Student: The target is phosphoribosyl-ATP pyrophosphatase from Trichlorobacter lovleyi. The site is a mostly helical surface with adjoining loops, and the design is an 88-residue minibinder.

Target sequence: MNSNQHILDELYQVILSRKGASPDSSYTASLLHKGVDKILKKVGEEATEVVIAGKGGTDTELIYETADLLYHGLVLLAARDIPADAVWSELQRRFGTSGIVEKAARKE

Starting binder: SLSKKEIAERIVKIIAAIIKKDEAASKIAKKKGDPKLAKAFSNLADTLKDIKADVKNGKIGPGVLAEQLATTARRMKRNFRNLGKLLQ

Modelled complex:
């Protein structure tokens, strides 16, 4: 396996390392200890923050809110024991499936 | 130099004052008919309450605290800018 990792894979590994850590050691550990319902609330809030920043915020504000949404999404995956690679695979499937499905439809 | 406890007490007092400000702004936004902005202020107040508890109980490192406070400050600036527009 290539030793280079995408920044989101690295972030996911940090989040996993915080799973089971003392809740006072980091925000991530605290959030994971509070549980899935709290994490779900944060994901919804971060989506709202992206909307507000996108409509009336600066580029920097939108970048920060987008990063926060991605981060909390990864925390949710970790809390549910879902590897982040499953999401990358689904995105890859959509890029490839869109092309494959179109070709199959033409043959019919 | 200030002790860890004295620093935490000062931070807790500052956060408490900010929570009151955000809660008041939420009520104003609601009265002016902007429930999304009111929600943004109330969400921020709730986040600050969590941070305040973590500071009070010694449950947050200084780097994490600084990062969380920077996030809340950025959102407050945006929210109060939007409130200013709403009140014009």
């Amino acid at each position: 396996m290539n030793s280079n990792q995408h920044i989101l894979d690295e972030l996911y590994q940090v989040i996993l390392s915080r799973k089971g850590a003392s809740p006072d050691s980091s925000y991530t550990a605290s959030l994971l200890h509070k549980g899935v319902d709290k994490i779900l609330k944060k994901v919804g809030e971060e989506a709202t923050e992206v909307v507000i920043a996108g409509k009336g915020g600066t580029d920097t504000e939108l970048i920060y809110e987008t990063a926060d949404l991605l981060y909390h999404g990864l925390v949710l995956l970790a809390a549910r024991d879902i590897p982040a690679d499953a999401v990358w695979s689904e995105l890859q499937r959509r890029f490839g499936t869109s092309g494959i499905v179109e070709k199959a439809a033409r043959k019919e | 130099s200030l002790s860890k406890k004295e620093i935490a007490e000062r931070i807790v007092k500052i956060i408490a004052a900010i929570i009151k400000k955000d809660e008041a702004a939420s009520k104003i936004a609601k009265k002016k008919g902007d429930p999304k902005l009111a929600k943004a202020f109330s969400n921020l107040a709730d986040t600050l309450k969590d941070i305040k508890a973590d500071v009070k109980n010694g449950k947050i490192g200084p780097g994490v605290l600084a990062e969380q406070l920077a996030t809340t400050a950025r959102r407050m600036k945006r929210n109060f800018r939007n409130l200013g527009k709403l009140l014009q």

Tutor: Every structure and binding outcome here is computed rather than measured. The starting binder has no reliable placement on the target. It is our baseline until a candidate with better predicted binding replaces it.

Student: How does the binder edit N79H change binding?

Tutor: It erodes predicted binding. Position 79 is in helix 3, but neither version docks convincingly, so contacts cannot say why.

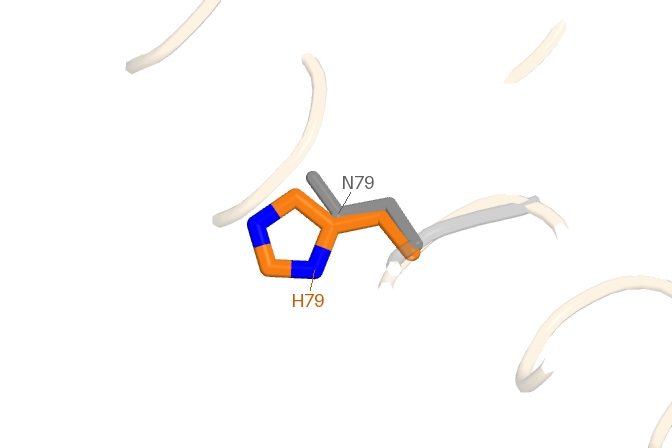
N79H, with the old side chain gray and the new one orange; target residues, blue in close-ups, are too distant to appear here. Here and below, any dashes link polar atoms that lie close in one sampled model; the text counts only contacts that most of the models share.

Student: Is binding preserved, improved or reduced following R75D?

Tutor: Reduced, in the prediction. This reverses a charge in helix 3, again without a trustworthy complex to interpret.

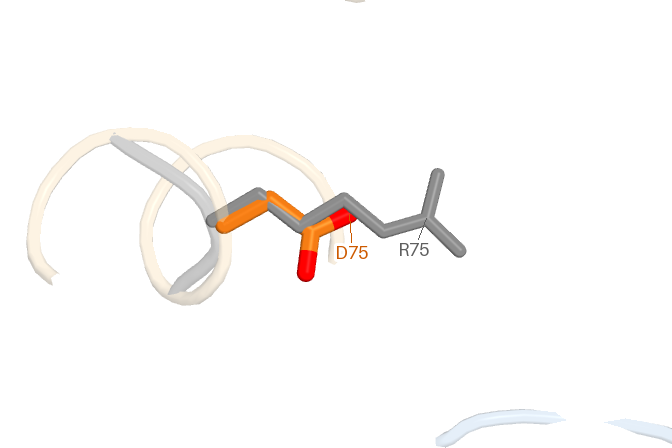
R75D, with no target residue near enough to draw.

Student: Would you expect K59R to help?

Tutor: No, predicted engagement seems unaffected. The loop keeps its positive charge, and the placement stays uncertain.

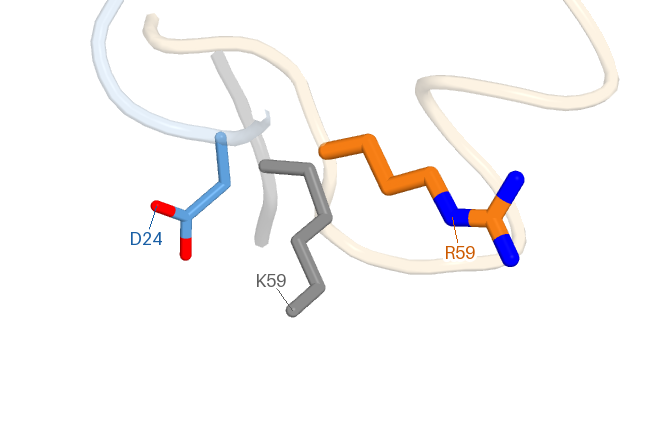
K59R, with target D24.

Student: Would K36W disrupt binding?

Tutor: No, it greatly enhances predicted binding and becomes the baseline. The binder now docks clearly, with W36 in helix 2 lying against target V51 and K55. The large ring probably anchors it by covering valine and the hydrocarbon part of lysine.

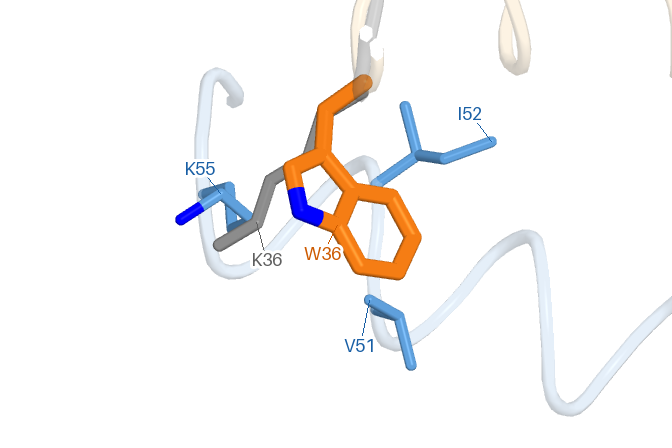
K36W, with target V51, I52 and K55.

Student: Does R75K hurt or help?

Tutor: It hurts predicted binding. R75 forms salt bridges with target E46, E49, E65 and D68. Lysine still touches E49 but bridges only to E46, and sits near the target's positive K42. Arginine's broad charged group seems better suited to this acidic cluster.

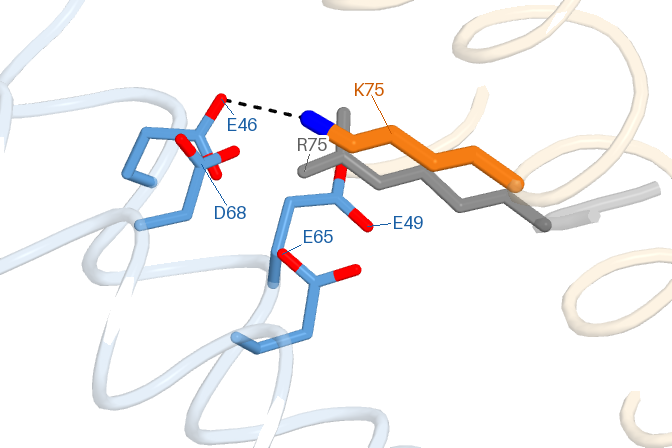
R75K, with target E46, E49, E65 and D68.

Student: Does I15L with R75K and N82L retain, exceed or fall short of baseline binding?

Tutor: It retains predicted binding, so the baseline stays. K75 sheds the same bridges, while L82 in helix 3 rests on target G56 instead of hydrogen-bonding to its backbone. Position 15, in helix 1, has no lasting contact. One or both leucines may offset the cost of lysine.

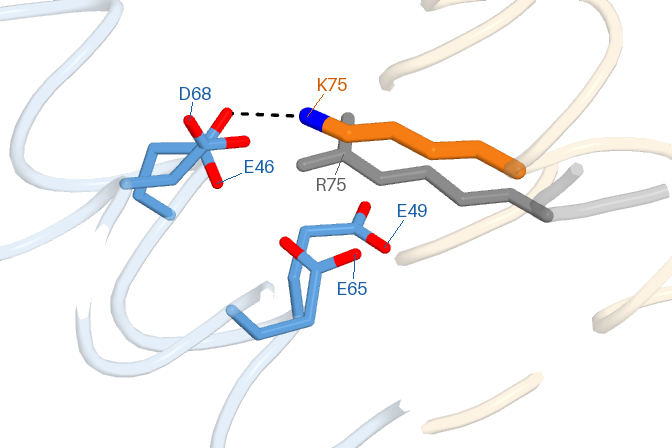
R75K in this combination, with target E46, E49, E65 and D68.

Student: What do T47R, V64S and R78W do to binding?

Tutor: They sharply erode predicted binding, leaving no reliable docking. In the baseline, T47 in helix 2 grazes target K42 and E45. In helix 3, V64 meets target S26 and Y27, and R78 bridges to target E49 and E65. Losing that packing or charge pairing could matter, but the edits are not separated.

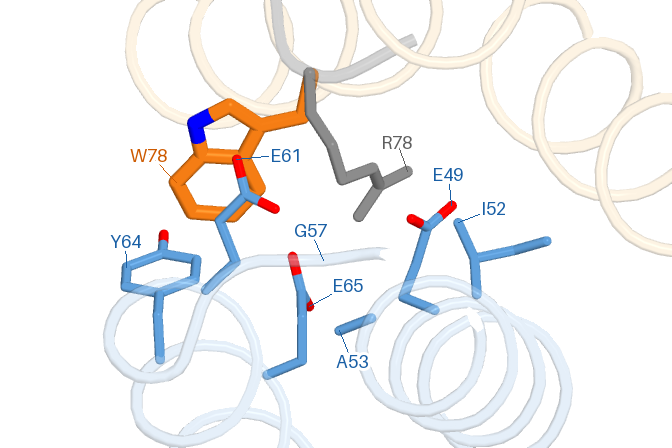
R78W, with target E49, I52, E61 and E65.

Student: Is binding preserved, improved or reduced with T47K, V64E and R75H?

Tutor: Greatly reduced, by prediction. K47 gains bridges to target E46 and E49, but E64 only brushes target Y27 and S30. H75 hydrogen-bonds to target E65 and loses arginine's bridges. The losses apparently outweigh the gains.

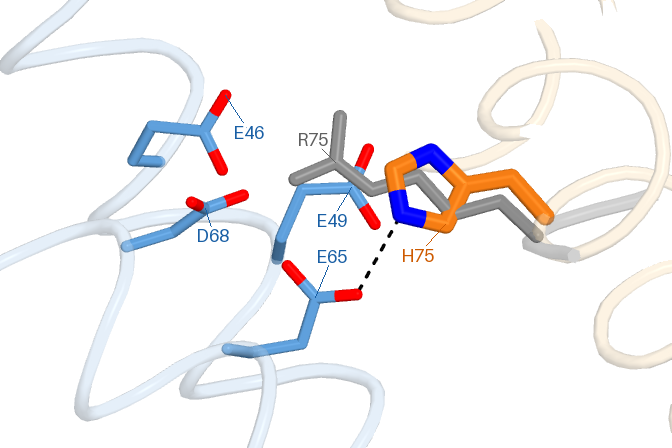
R75H, with target E46, E49, E65 and D68.

Student: Should V64H, Q68I and R75K help engagement?

Tutor: No, they are expected to hinder it severely. H64 still meets target S26 and Y27, and I68, in helix 3, keeps glutamine's contact with Y27. K75 loses bridges as before, but the contacts do not explain the larger drop.

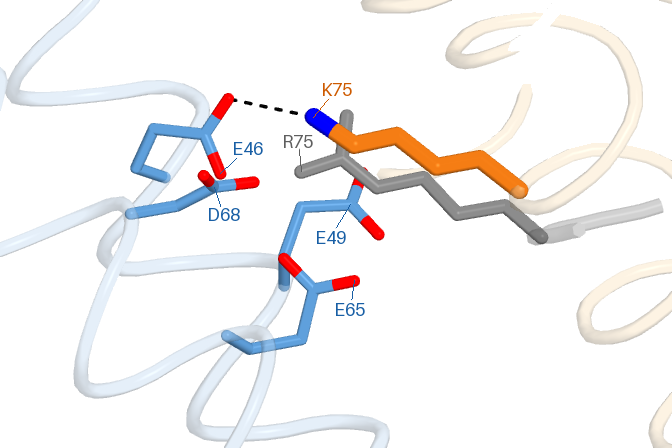
R75K in this candidate, with target E46, E49, E65 and D68.

Student: Would D54E, I60V and R78A disrupt binding?

Tutor: Yes, modelled binding weakens. Position 54 in helix 2 keeps its bridge to target K34, and loop position 60 still skims target D24. A78 loses the bridges to target E49 and E65 and the packing on I52, making it the likeliest cause.

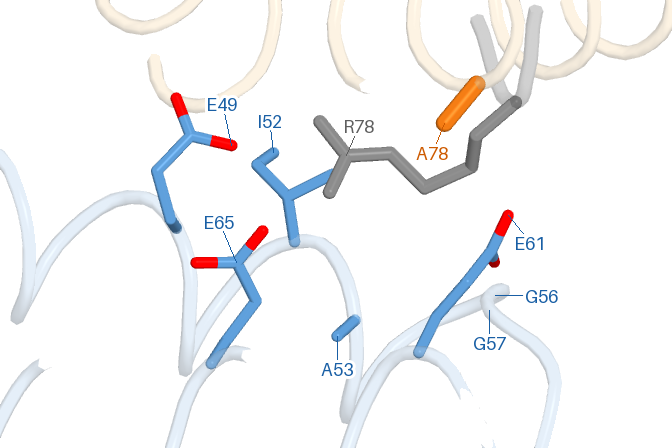
R78A, with target E49, I52, E61 and E65.

Student: Say whether T47D, R75K and N79H together hurt or help.

Tutor: They help predicted binding, and all enter the baseline. D47 gains a bridge to target K42, though it lies near the negative E45. H79 hydrogen-bonds to target E49 and packs against I52, which asparagine only grazed. K75 again loses bridges, but D47 may ease its repulsion with target K42. R75K and N79H each fare worse alone in earlier designs, so context seems to matter.

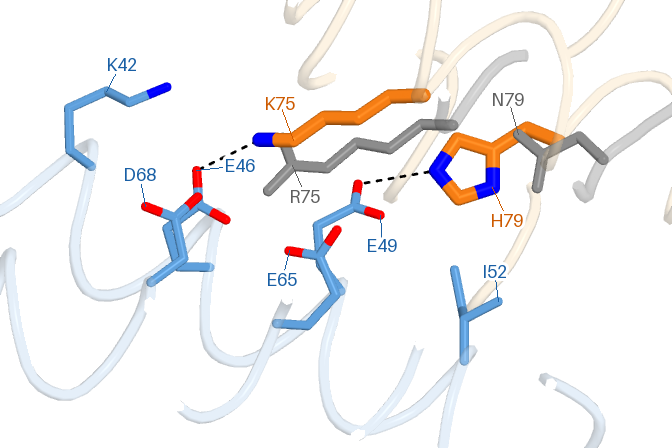
R75K and N79H, with target K42, E46, E49, I52, E65 and D68.

Student: Does R81H retain, exceed or fall short of that binding?

Tutor: It retains predicted binding and is not adopted. This helix 3 position loses its bridge to target E61, suggesting that pairing is dispensable.

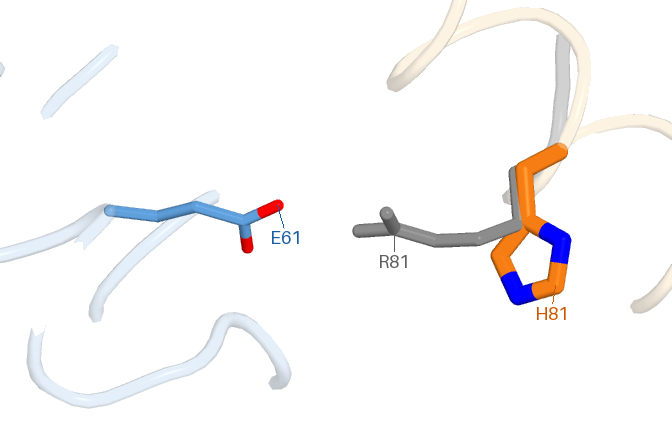
R81H, with target E61.

Student: Briefly, how does K75F change binding?

Tutor: It badly erodes predicted binding, and the docking becomes uncertain. Phenylalanine cannot replace lysine's bridge to target E46, and a nonpolar ring probably sits poorly among those acids.

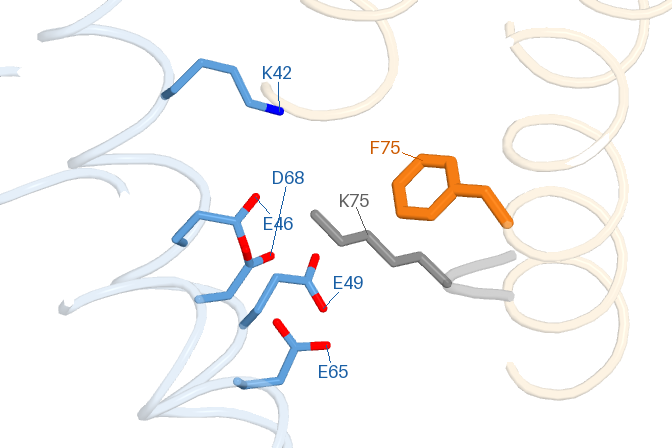
K75F, with target K42, E46, E49, E65 and D68.

Student: Following A40N, D50T and D54E, is binding preserved, improved or reduced?

Tutor: Predicted binding is much reduced, with no dependable placement. Along helix 2, A40 lightly touches target T48, E49 and I52, D50 pairs with target K38 and K41, and D54 with target K34. Crowding at 40 or lost charge at 50 is plausible, though neither is isolated.

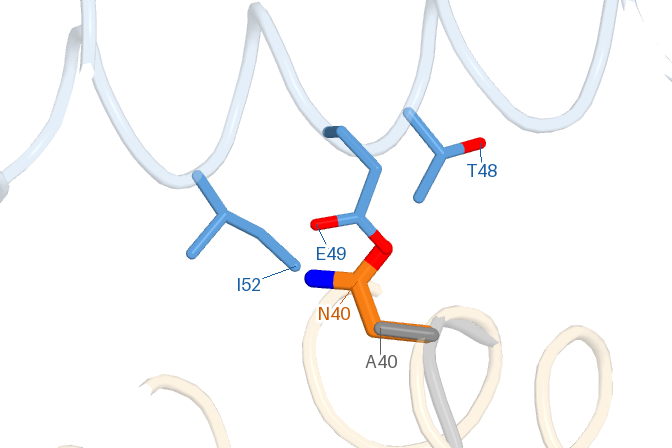
A40N, with target T48, E49 and I52.

Student: Would you expect W36N, L37F and G61H to help?

Tutor: No, they should strongly hinder engagement, and the model finds no convincing complex. Asparagine removes the ring now resting on target T48 and V51. Added bulk may also disturb position 37, beside target I52, or loop position 61, whose backbone hydrogen-bonds to target D24.

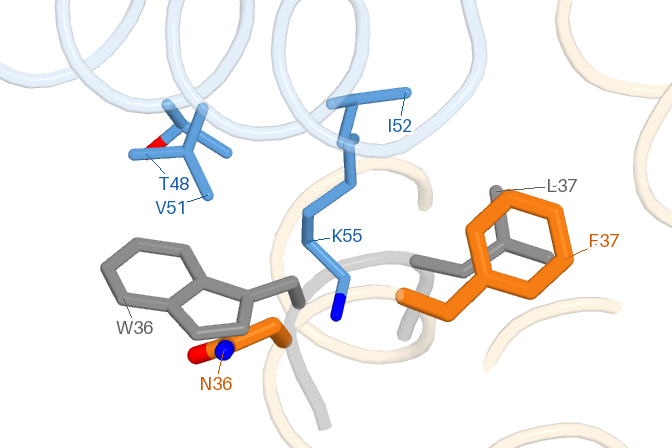
W36N and L37F, with target T48, V51, I52 and K55.

Student: Would W36D alone disrupt binding?

Tutor: Yes, predicted binding is severely disrupted, and the clear docking disappears. A short, charged side chain is a poor cover for target T48 and V51, which supports reading W36 as an anchor.

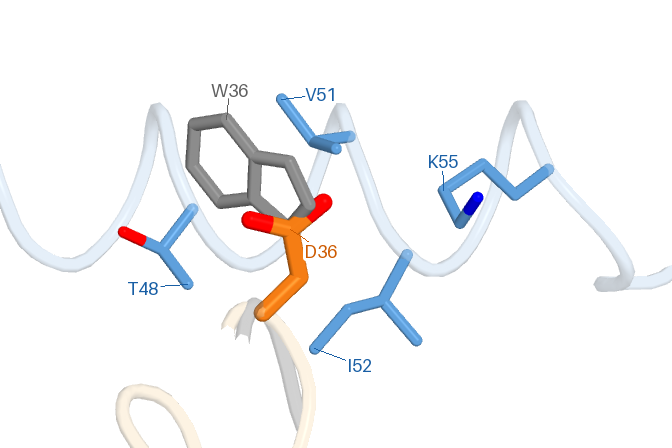
W36D, with target T48, V51, I52 and K55.

Student: Do D47R, V64I and N82H hurt or help?

Tutor: They hurt computed binding. R47 bridges to target E46, but faces target K42 with a like charge where aspartate paired with it. I64 keeps valine's contacts with target D24 and S26, and H82 gains packing on target I52 and G56. Binder G61 loses its hydrogen bond. That loss and the repulsion may outweigh the gains, which include bridges from K75 to target E65 and D68.

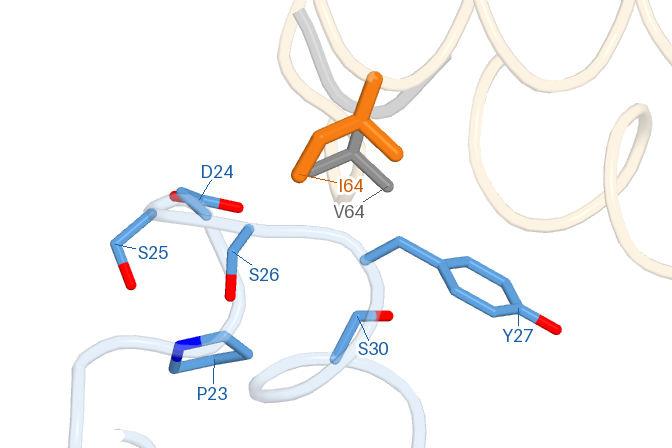
V64I, with target D24, S26 and Y27.

Student: Does P35D with K39L and N82L retain, exceed or fall short of baseline binding?

Tutor: It exceeds it in the prediction, and all are kept. L82 settles against target G56, whereas N82 only brushed target I52. In helix 2, L39 meets target T48 as lysine did, and position 35 still has no steady contact. More nonpolar packing may help, but no single edit can take the credit.

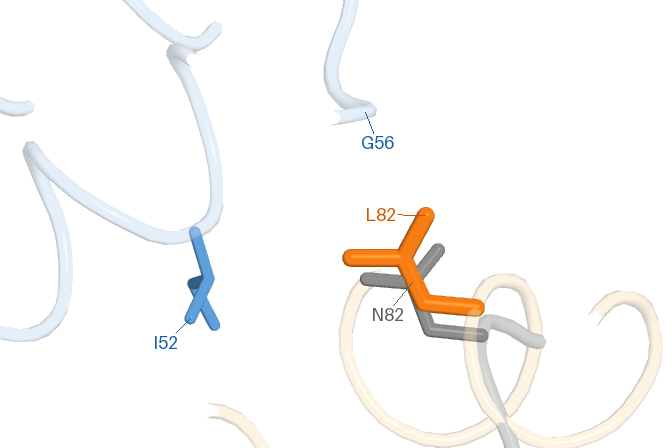
N82L, with target I52 and G56.

Student: Which design is best overall?

Tutor: That one, carrying P35D, K36W, K39L, T47D, R75K, N79H and N82L. Its predicted binding is far better than the start's, and its interface is confidently modelled.

Final binder: SLSKKEIAERIVKIIAAIIKKDEAASKIAKKKGDDWLALAFSNLADDLKDIKADVKNGKIGPGVLAEQLATTARKMKRHFRLLGKLLQ

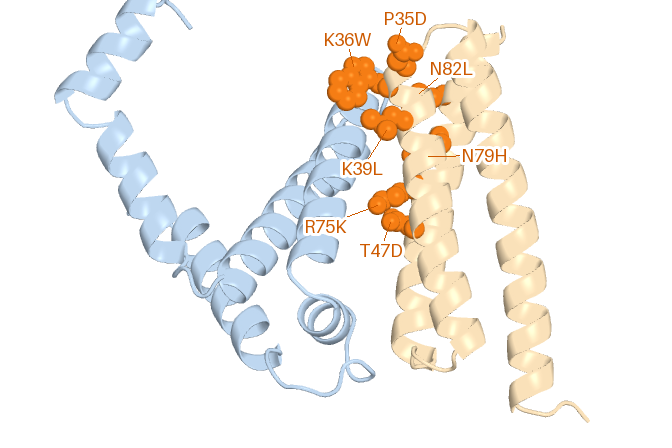
The final complex, with the target pale blue, the binder pale orange and side chains that differ from the start as orange spheres.

Student: So what does this target want from a binder?

Tutor: On helix 2, the predictions favor tryptophan at 36, with nonpolar L37, L39 and small A40, covering target T48, V51 and I52. Further along, acidic side chains at 47, 50 and 54 meet the target's lysines.

On helix 3, they favor positive side chains at 75 and 78 facing the target's acidic cluster. Arginine beats lysine at 75 in the direct comparison, although the final design carries lysine. V64 and Q68 rest on target Y27, H79 hydrogen-bonds to target E49, and L82 covers target G56, but support for these comes from combined edits.

Avoid aspartate at 36 and phenylalanine at 75. Less certainly, avoid removing the charge at 50 or 78, or placing polar residues at 64 or positive ones at 47.